Nanobody substitutions against a Rhabditida galectin

The target is a galectin from Rhabditida, possibly a single domain of it: MAVAELKPGKRLDISALPTGKRVNINLYRENKEYALQVSIRFNEGAIVRNAMNNNVWGKEEREGIMPISKGEVFDVTIINEQFSFQIFFNGKRFAAFSHRGSPNDIKTLEIDGDVEIHTVTINDAPGI

Starting nanobody, numbered sequentially along the chain: EVQLVESGGGLVQAGGSLRLSCVASGITLSDNYLAWYRQPPGNERDWVATIGPEGTSYADSVKGRFTVSRDNAKNTLYLQMNSLEPEDTATYYCWDMSHGIWGQGTLVTVSS

Co-folded model of the target and the binder:
Amino acid sequence: MAVAELKPGKRLDISALPTGKRVNINLYRENKEYALQVSIRFNEGAIVRNAMNNNVWGKEEREGIMPISKGEVFDVTIINEQFSFQIFFNGKRFAAFSHRGSPNDIKTLEIDGDVEIHTVTINDAPGI
Amino acid sequence: EVQLVESGGGLVQAGGSLRLSCVASGITLSDNYLAWYRQPPGNERDWVATIGPEGTSYADSVKGRFTVSRDNAKNTLYLQMNSLEPEDTATYYCWDMSHGIWGQGTLVTVSS
């Protein structure tokens, strides 16, 4: 899904039902590298955030308590800000992820893994 | 006191070169992610370059002309700027992402 409009000041809202061990939310740059991957890993009890540059994964960010359960619908909001992404699950702040590249180079959304997608929207980022 | 201090800015003719330094005091620079941003007059801060474990990355507008590096022994982040253009005129800021700290900035003015 093309998301070139996901500039600083915009938010991505996803409603989905996780059906298995892993759900990945992938935001790609123009060059197809990961600007951000949010990897929900029920089998590890973690939501792993990372990015890719020079065809190499960077340092994983794993802090935070798993905020969602397999088999229950969840909402995730990713707000693109000037210096970071802000990540919310079910309306509650989960983590920040500092941009490791251009905040303006977010071009494609892919959602993969064990998941049923209900809604995907991009809107202005009013306060949560 | 904990701070980042940029230096090496100034007035330079188009086609010239400058090396900016960002020296940390009161902390050790992060060994993970450090970045340069720049703020052209009357505009928002724009990303220039990032250095981290996966190597370096650059904005398209500076690729091939600018090089980011660090010297951990000197607690210093560098930006080598070659083939400067008037569009490179800006205040340049360093950012330590792990500590969440910005420098105060150093002004670079590129004249035709």

All structures and binding changes here are computed predictions, not measurements.

Candidate 1. Thr50Val + Trp95Leu ranks higher than the starting nanobody. In CDR2, Thr50 packs against the target's Arg100 and hydrogen bonds to its backbone; valine, similar in shape but nonpolar, keeps only the packing. In CDR3, Trp95 rests on target Phe83, whereas leucine has no consistent partner. Lost contacts don't explain a gain, and neither substitution can be credited alone. Both enter the working design.

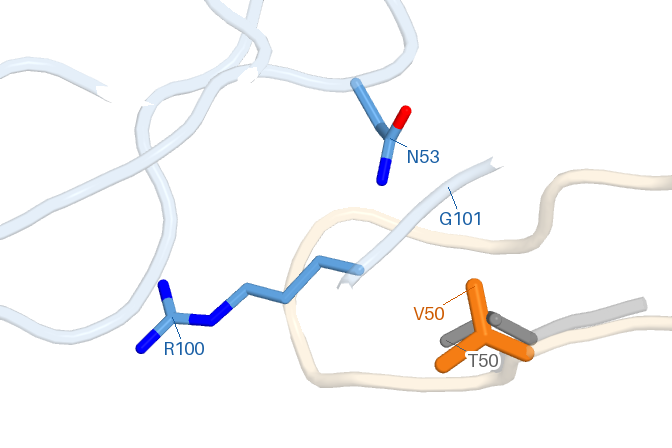
Thr50Val near target Asn53, Arg100 and Gly101, with the old side chain gray, the new one orange and target residues blue. Each close-up shows one of several predicted models, with close polar atoms joined by dashes; the description keeps to bonds found in a majority of the models.

Candidate 2. Asp31Tyr + Glu54Thr ranks far lower than the working design and has no reliable docked position. Asp31 in CDR1 makes no steady contact, but Glu54 in CDR2 lies against target loop residues Asn53, Val56 and Gly58, with a backbone hydrogen bond to Asn54. Short, branched threonine may be unable to cover that stretch. The pair is dropped.

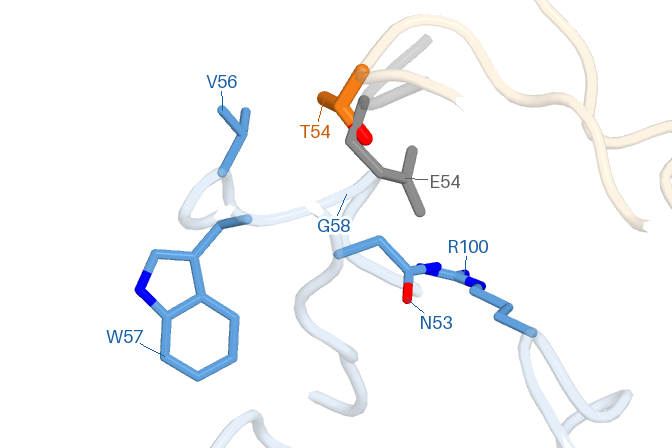
Glu54Thr overlaid on the earlier pose, beside target Asn53, Val56 and Gly58.

Candidate 3. Thr56Arg + Ser57Arg, both in CDR2, is predicted to destabilize the complex greatly. Ser57 only grazes the target, and its replacement does pack on target Asn53. However, the nanobody shifts, and positions 54 and 56 both lose their backbone hydrogen bonds to target Asn54. Two long, positive side chains may be hard to fit this close to the target's Arg100. Neither is kept.

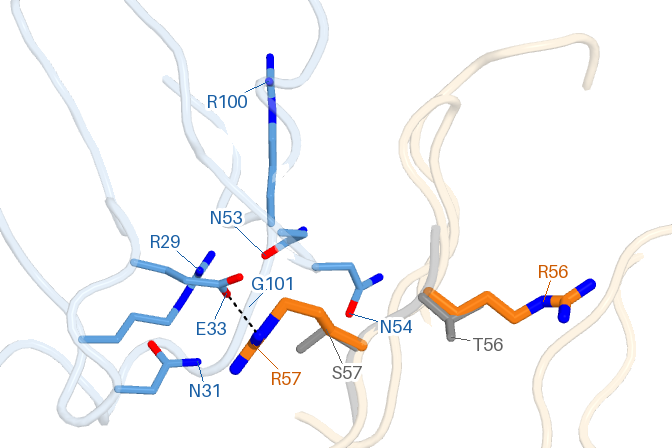
Thr56Arg + Ser57Arg with target Asn53, Asn54, Arg100 and Gly101.

Candidate 4. With Val50Thr + Glu54Ser, predicted affinity is much lower and the binding mode becomes uncertain. The starting nanobody docks with Thr50, so suspicion falls mainly on Ser54, which has little of glutamate's reach across target Asn53, Val56 and Gly58.

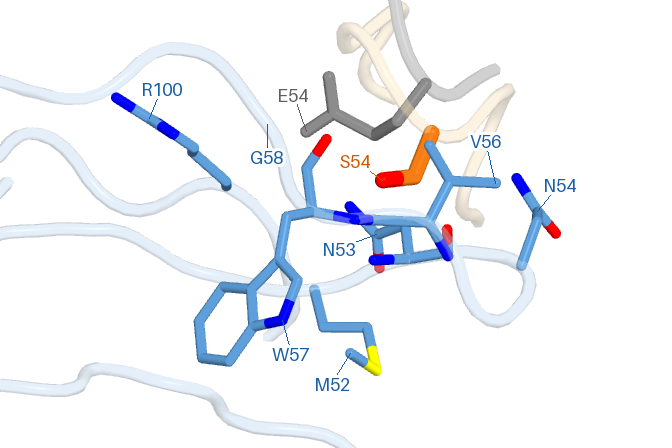
Glu54Ser superimposed on the earlier pose, near target Asn53, Val56 and Gly58.

Candidate 5. Asp31Glu + Tyr33Asp ranks much worse, with no dependable placement. Tyr33 in CDR1 packs against target Lys59 and Arg100 and hydrogen bonds to both, using the backbone in the case of Lys59. An acid might seem a good match for two basic residues, but aspartate lacks the ring's length and packing surface, which probably matter more here.

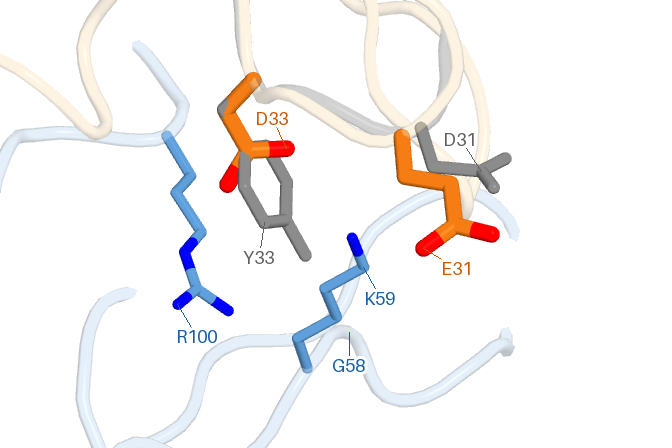
Asp31Glu + Tyr33Asp in the earlier pose, with target Gly58, Lys59 and Arg100.

Candidate 6. Tyr33Trp + Ser57Asp ranks far below the working design, and its orientation is unresolved. Tryptophan is still aromatic, but it is bulkier and cannot reproduce the hydroxyl's bonding geometry at target Lys59 and Arg100. Asp57 also adds charge at the interface edge, so either could contribute.

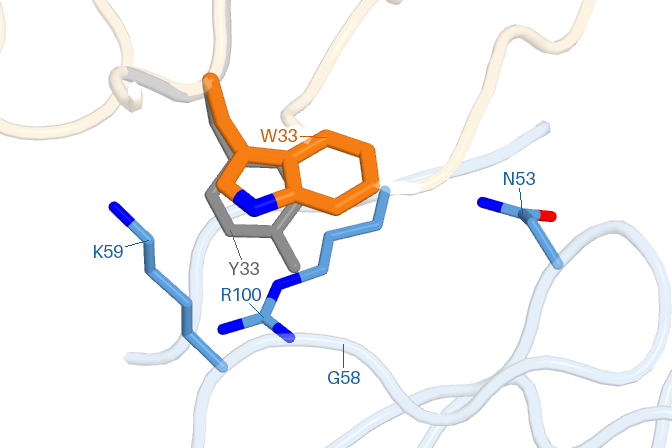
Tyr33Trp overlaid on the earlier pose, beside target Lys59 and Arg100.

Candidate 7. For Tyr33Phe + Thr56Ile, predicted affinity drops sharply and no convincing complex emerges. Phenylalanine keeps the ring and removes only the hydroxyl, suggesting that the hydrogen bonds at nanobody position 33 matter. This is not a clean test, because isoleucine also alters the residue whose backbone binds target Asn54.

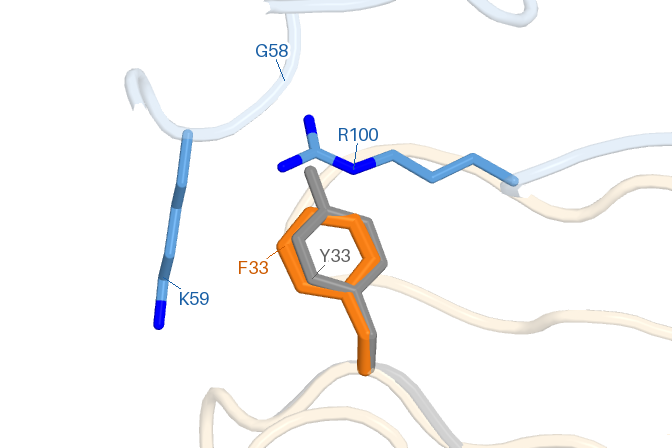
Tyr33Phe placed in the earlier pose, with target Gly58, Lys59 and Arg100.

Candidate 8. Asp31Trp + Thr56Tyr ranks far worse, without a trustworthy docking. Thr56 binds target Asn54 through its backbone, which tyrosine could do in principle. A large ring might disturb the local CDR2 shape, but the contacts don't settle this or exclude an effect of Trp31.

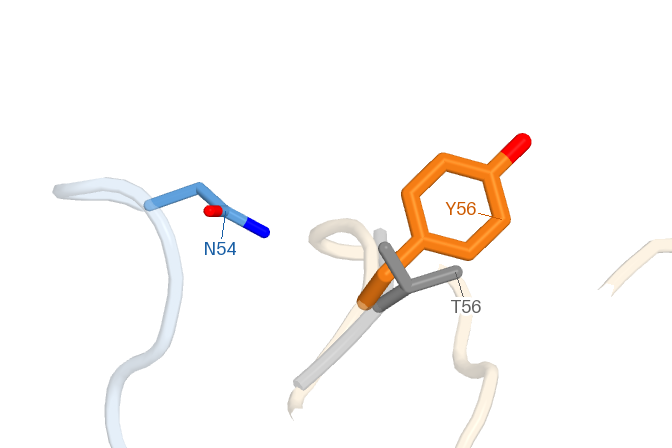
Thr56Tyr superimposed on the earlier pose, next to target Asn54.

Candidate 9. Val50Ile + Gly55Asn is predicted to destabilize the complex severely, leaving its arrangement in doubt. Isoleucine adds a carbon where Val50 already meets target Arg100, and may crowd it. Gly55 just brushes target Asn54, but glycine's backbone freedom could help position the bonding residues on either side of it.

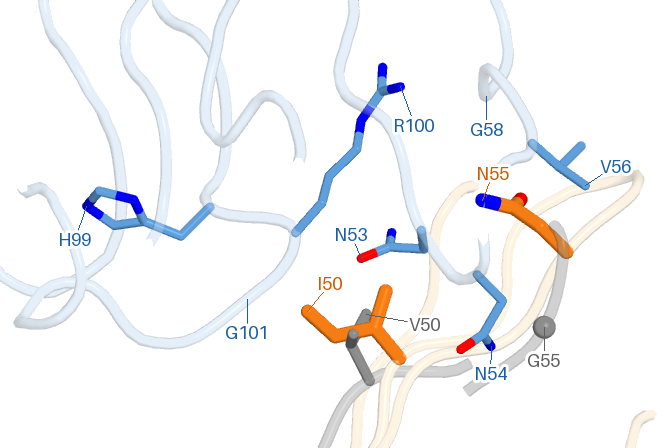
Val50Ile + Gly55Asn with target Asn53, Asn54, Val56 and Arg100.

Candidate 10. Asn32Gln + Tyr33Trp ranks much lower, with no well-defined binding position. Asn32 in CDR1 has no lasting target contact. Tryptophan at 33 has now fared poorly with two different partners, strengthening the inference that it fits target Lys59 and Arg100 less well than tyrosine.

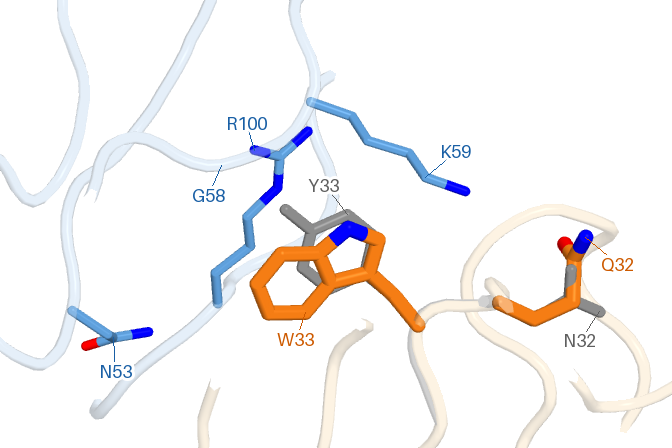
Asn32Gln + Tyr33Trp overlaid on the earlier pose, near target Lys59 and Arg100.

Candidate 11. Tyr33Lys + Pro53Arg gives far lower predicted affinity and no credible docking. Lysine gives up the ring and brings positive charge toward target Lys59 and Arg100. Pro53 has no steady contact, though replacing it could loosen CDR2.

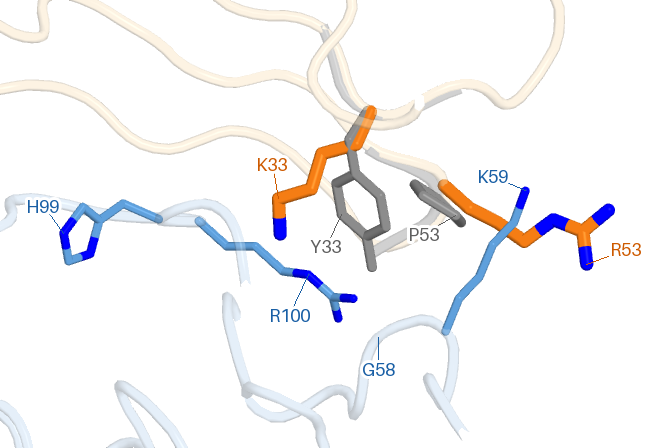
Tyr33Lys + Pro53Arg in the earlier pose, with target Lys59, His99 and Arg100.

Candidate 12. Asp31His + Glu54Asp ranks far worse, and the nanobody cannot be placed reliably. Aspartate preserves the charge at 54 but is one methylene shorter. That suggests length matters for packing on target Asn53, Val56 and Gly58, although His31 is not tested separately.

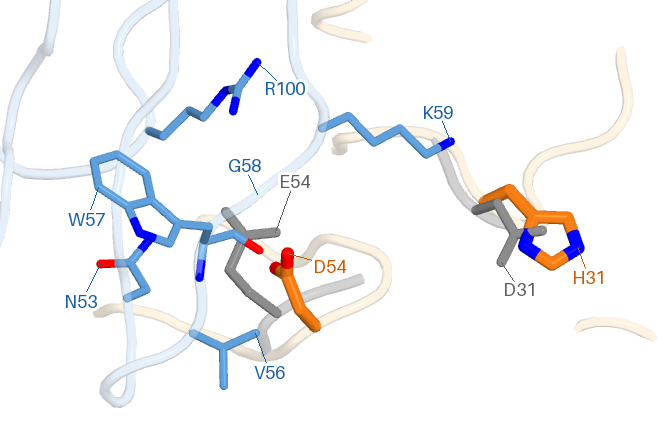
Asp31His + Glu54Asp laid over the earlier pose, near target Asn53, Val56, Gly58 and Lys59.

Candidate 13. Tyr33Ala + Gly55Arg is predicted to destabilize the complex substantially, and the interface is left undefined. Alanine removes the ring and hydroxyl that engage target Lys59 and Arg100, while arginine puts a large side chain into CDR2 beside target Asn54. Either might be enough.

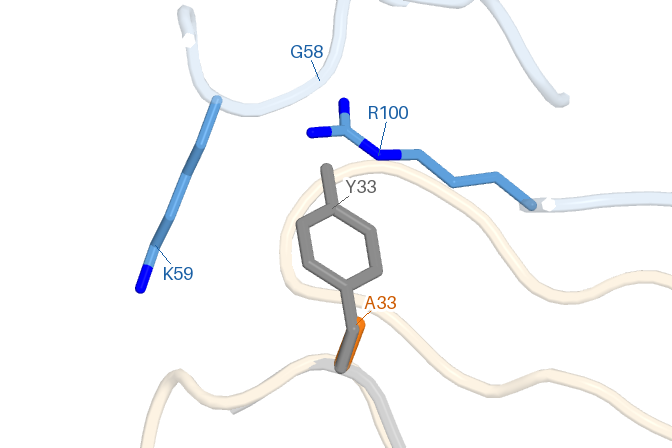
Tyr33Ala superimposed on the earlier pose, with target Gly58, Lys59 and Arg100.

Candidate 14. Asp31Glu + Met97Phe ranks higher than the working design. Position 31 has no steady contact before or after. In CDR3, Met97 packs on target Ser98, in a strand, and on Arg100; phenylalanine keeps Ser98 and trades Arg100 for His99. A flat, rigid ring may fit this surface better, though its effect is not isolated. Tolerance of Glu31 also points to Tyr33Asp as the problem in candidate 5. Both substitutions join the working design.

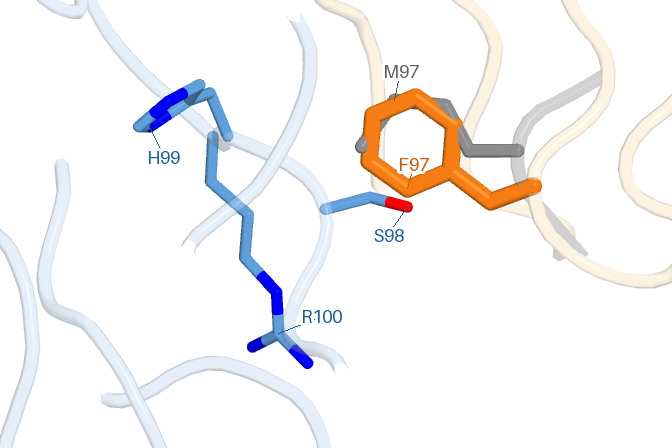
Met97Phe beside target Ser98, His99 and Arg100.

Candidate 15. Tyr33Gln + Thr56Ser ranks far below the updated working design, with no secure placement. Serine is a mild change at a residue that binds through its backbone. Glutamine is the likelier cause: it can hydrogen bond, but offers target Lys59 and Arg100 no aromatic face.

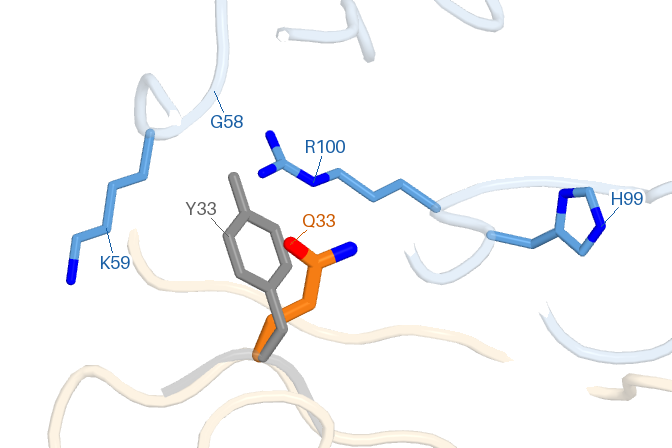
Tyr33Gln overlaid on the earlier pose, near target Lys59, His99 and Arg100.

Candidate 16. Predicted affinity is much lower for Val50Thr + Glu54Asp, whose binding mode is uncertain. Threonine could restore the original hydrogen bond to target Arg100, but that possibility does not rescue this pair. As in candidate 12, a shorter acid at 54 may fail to span the target loop.

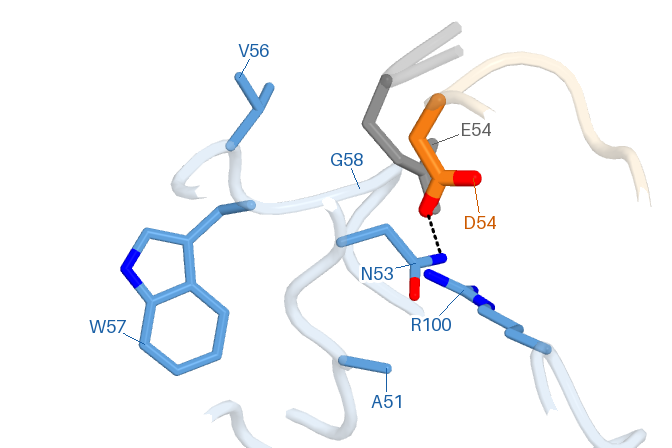
Glu54Asp with target Asn53, Val56, Trp57 and Gly58.

Candidate 17. Tyr33Lys + Ser57Ala ranks much worse and yields no reliable complex. Ser57 makes only glancing contact with target Asn53 and Arg100, so the more plausible cause is again losing tyrosine and putting lysine beside two basic target residues. The working design stands.

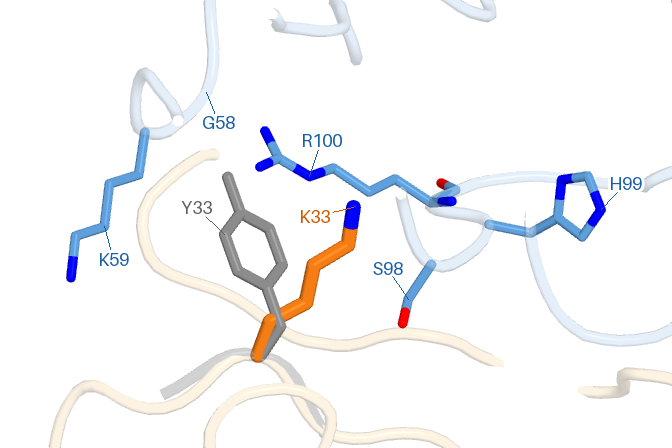
Tyr33Lys placed in the earlier pose, with target Lys59, Ser98 and Arg100.

The best design is candidate 14, carrying Asp31Glu + Thr50Val + Trp95Leu + Met97Phe. It ranks far higher than the starting nanobody, and its interface is predicted with confidence.

Final sequence: EVQLVESGGGLVQAGGSLRLSCVASGITLSENYLAWYRQPPGNERDWVAVIGPEGTSYADSVKGRFTVSRDNAKNTLYLQMNSLEPEDTATYYCLDFSHGIWGQGTLVTVSS

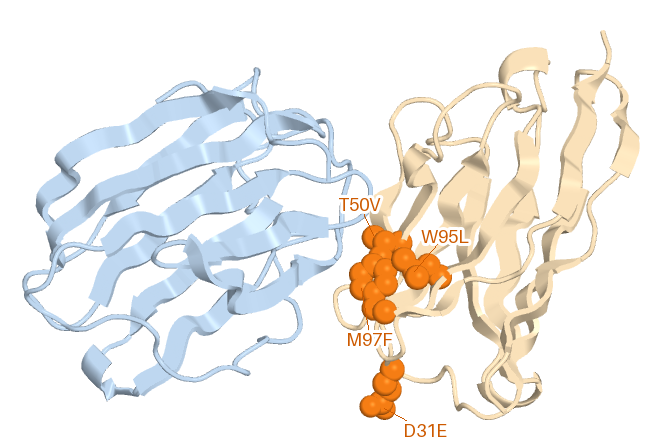
The final complex, with the target pale blue, the nanobody pale orange and side chains that differ from the start as orange spheres.

For this target, the predictions favor tyrosine at nanobody position 33, offering both a ring and a hydroxyl to target Lys59 and Arg100. They favor full-length glutamate at 54 against target Asn53, Val56 and Gly58, with the backbones of nanobody Glu54 and Thr56 bonded to target Asn54. Compact valine at 50 suits target Arg100, and phenylalanine at 97 suits target Ser98 and His99.

The framework carries the rest of the modelled interface, though these positions are never varied. Nanobody Tyr37, Arg45 and Trp102 pack on target Phe83, the Arg45 backbone bonds to target Gln82, and nanobody Trp47 covers the target loop from Gly101 to Pro103.

The predictions argue against replacing Tyr33, even with another aromatic, shortening Glu54, or adding bulk or positive charge at nanobody positions 55 to 57. Because every candidate changes two residues, the repeated patterns at 33 and 54 are the firmest guidance.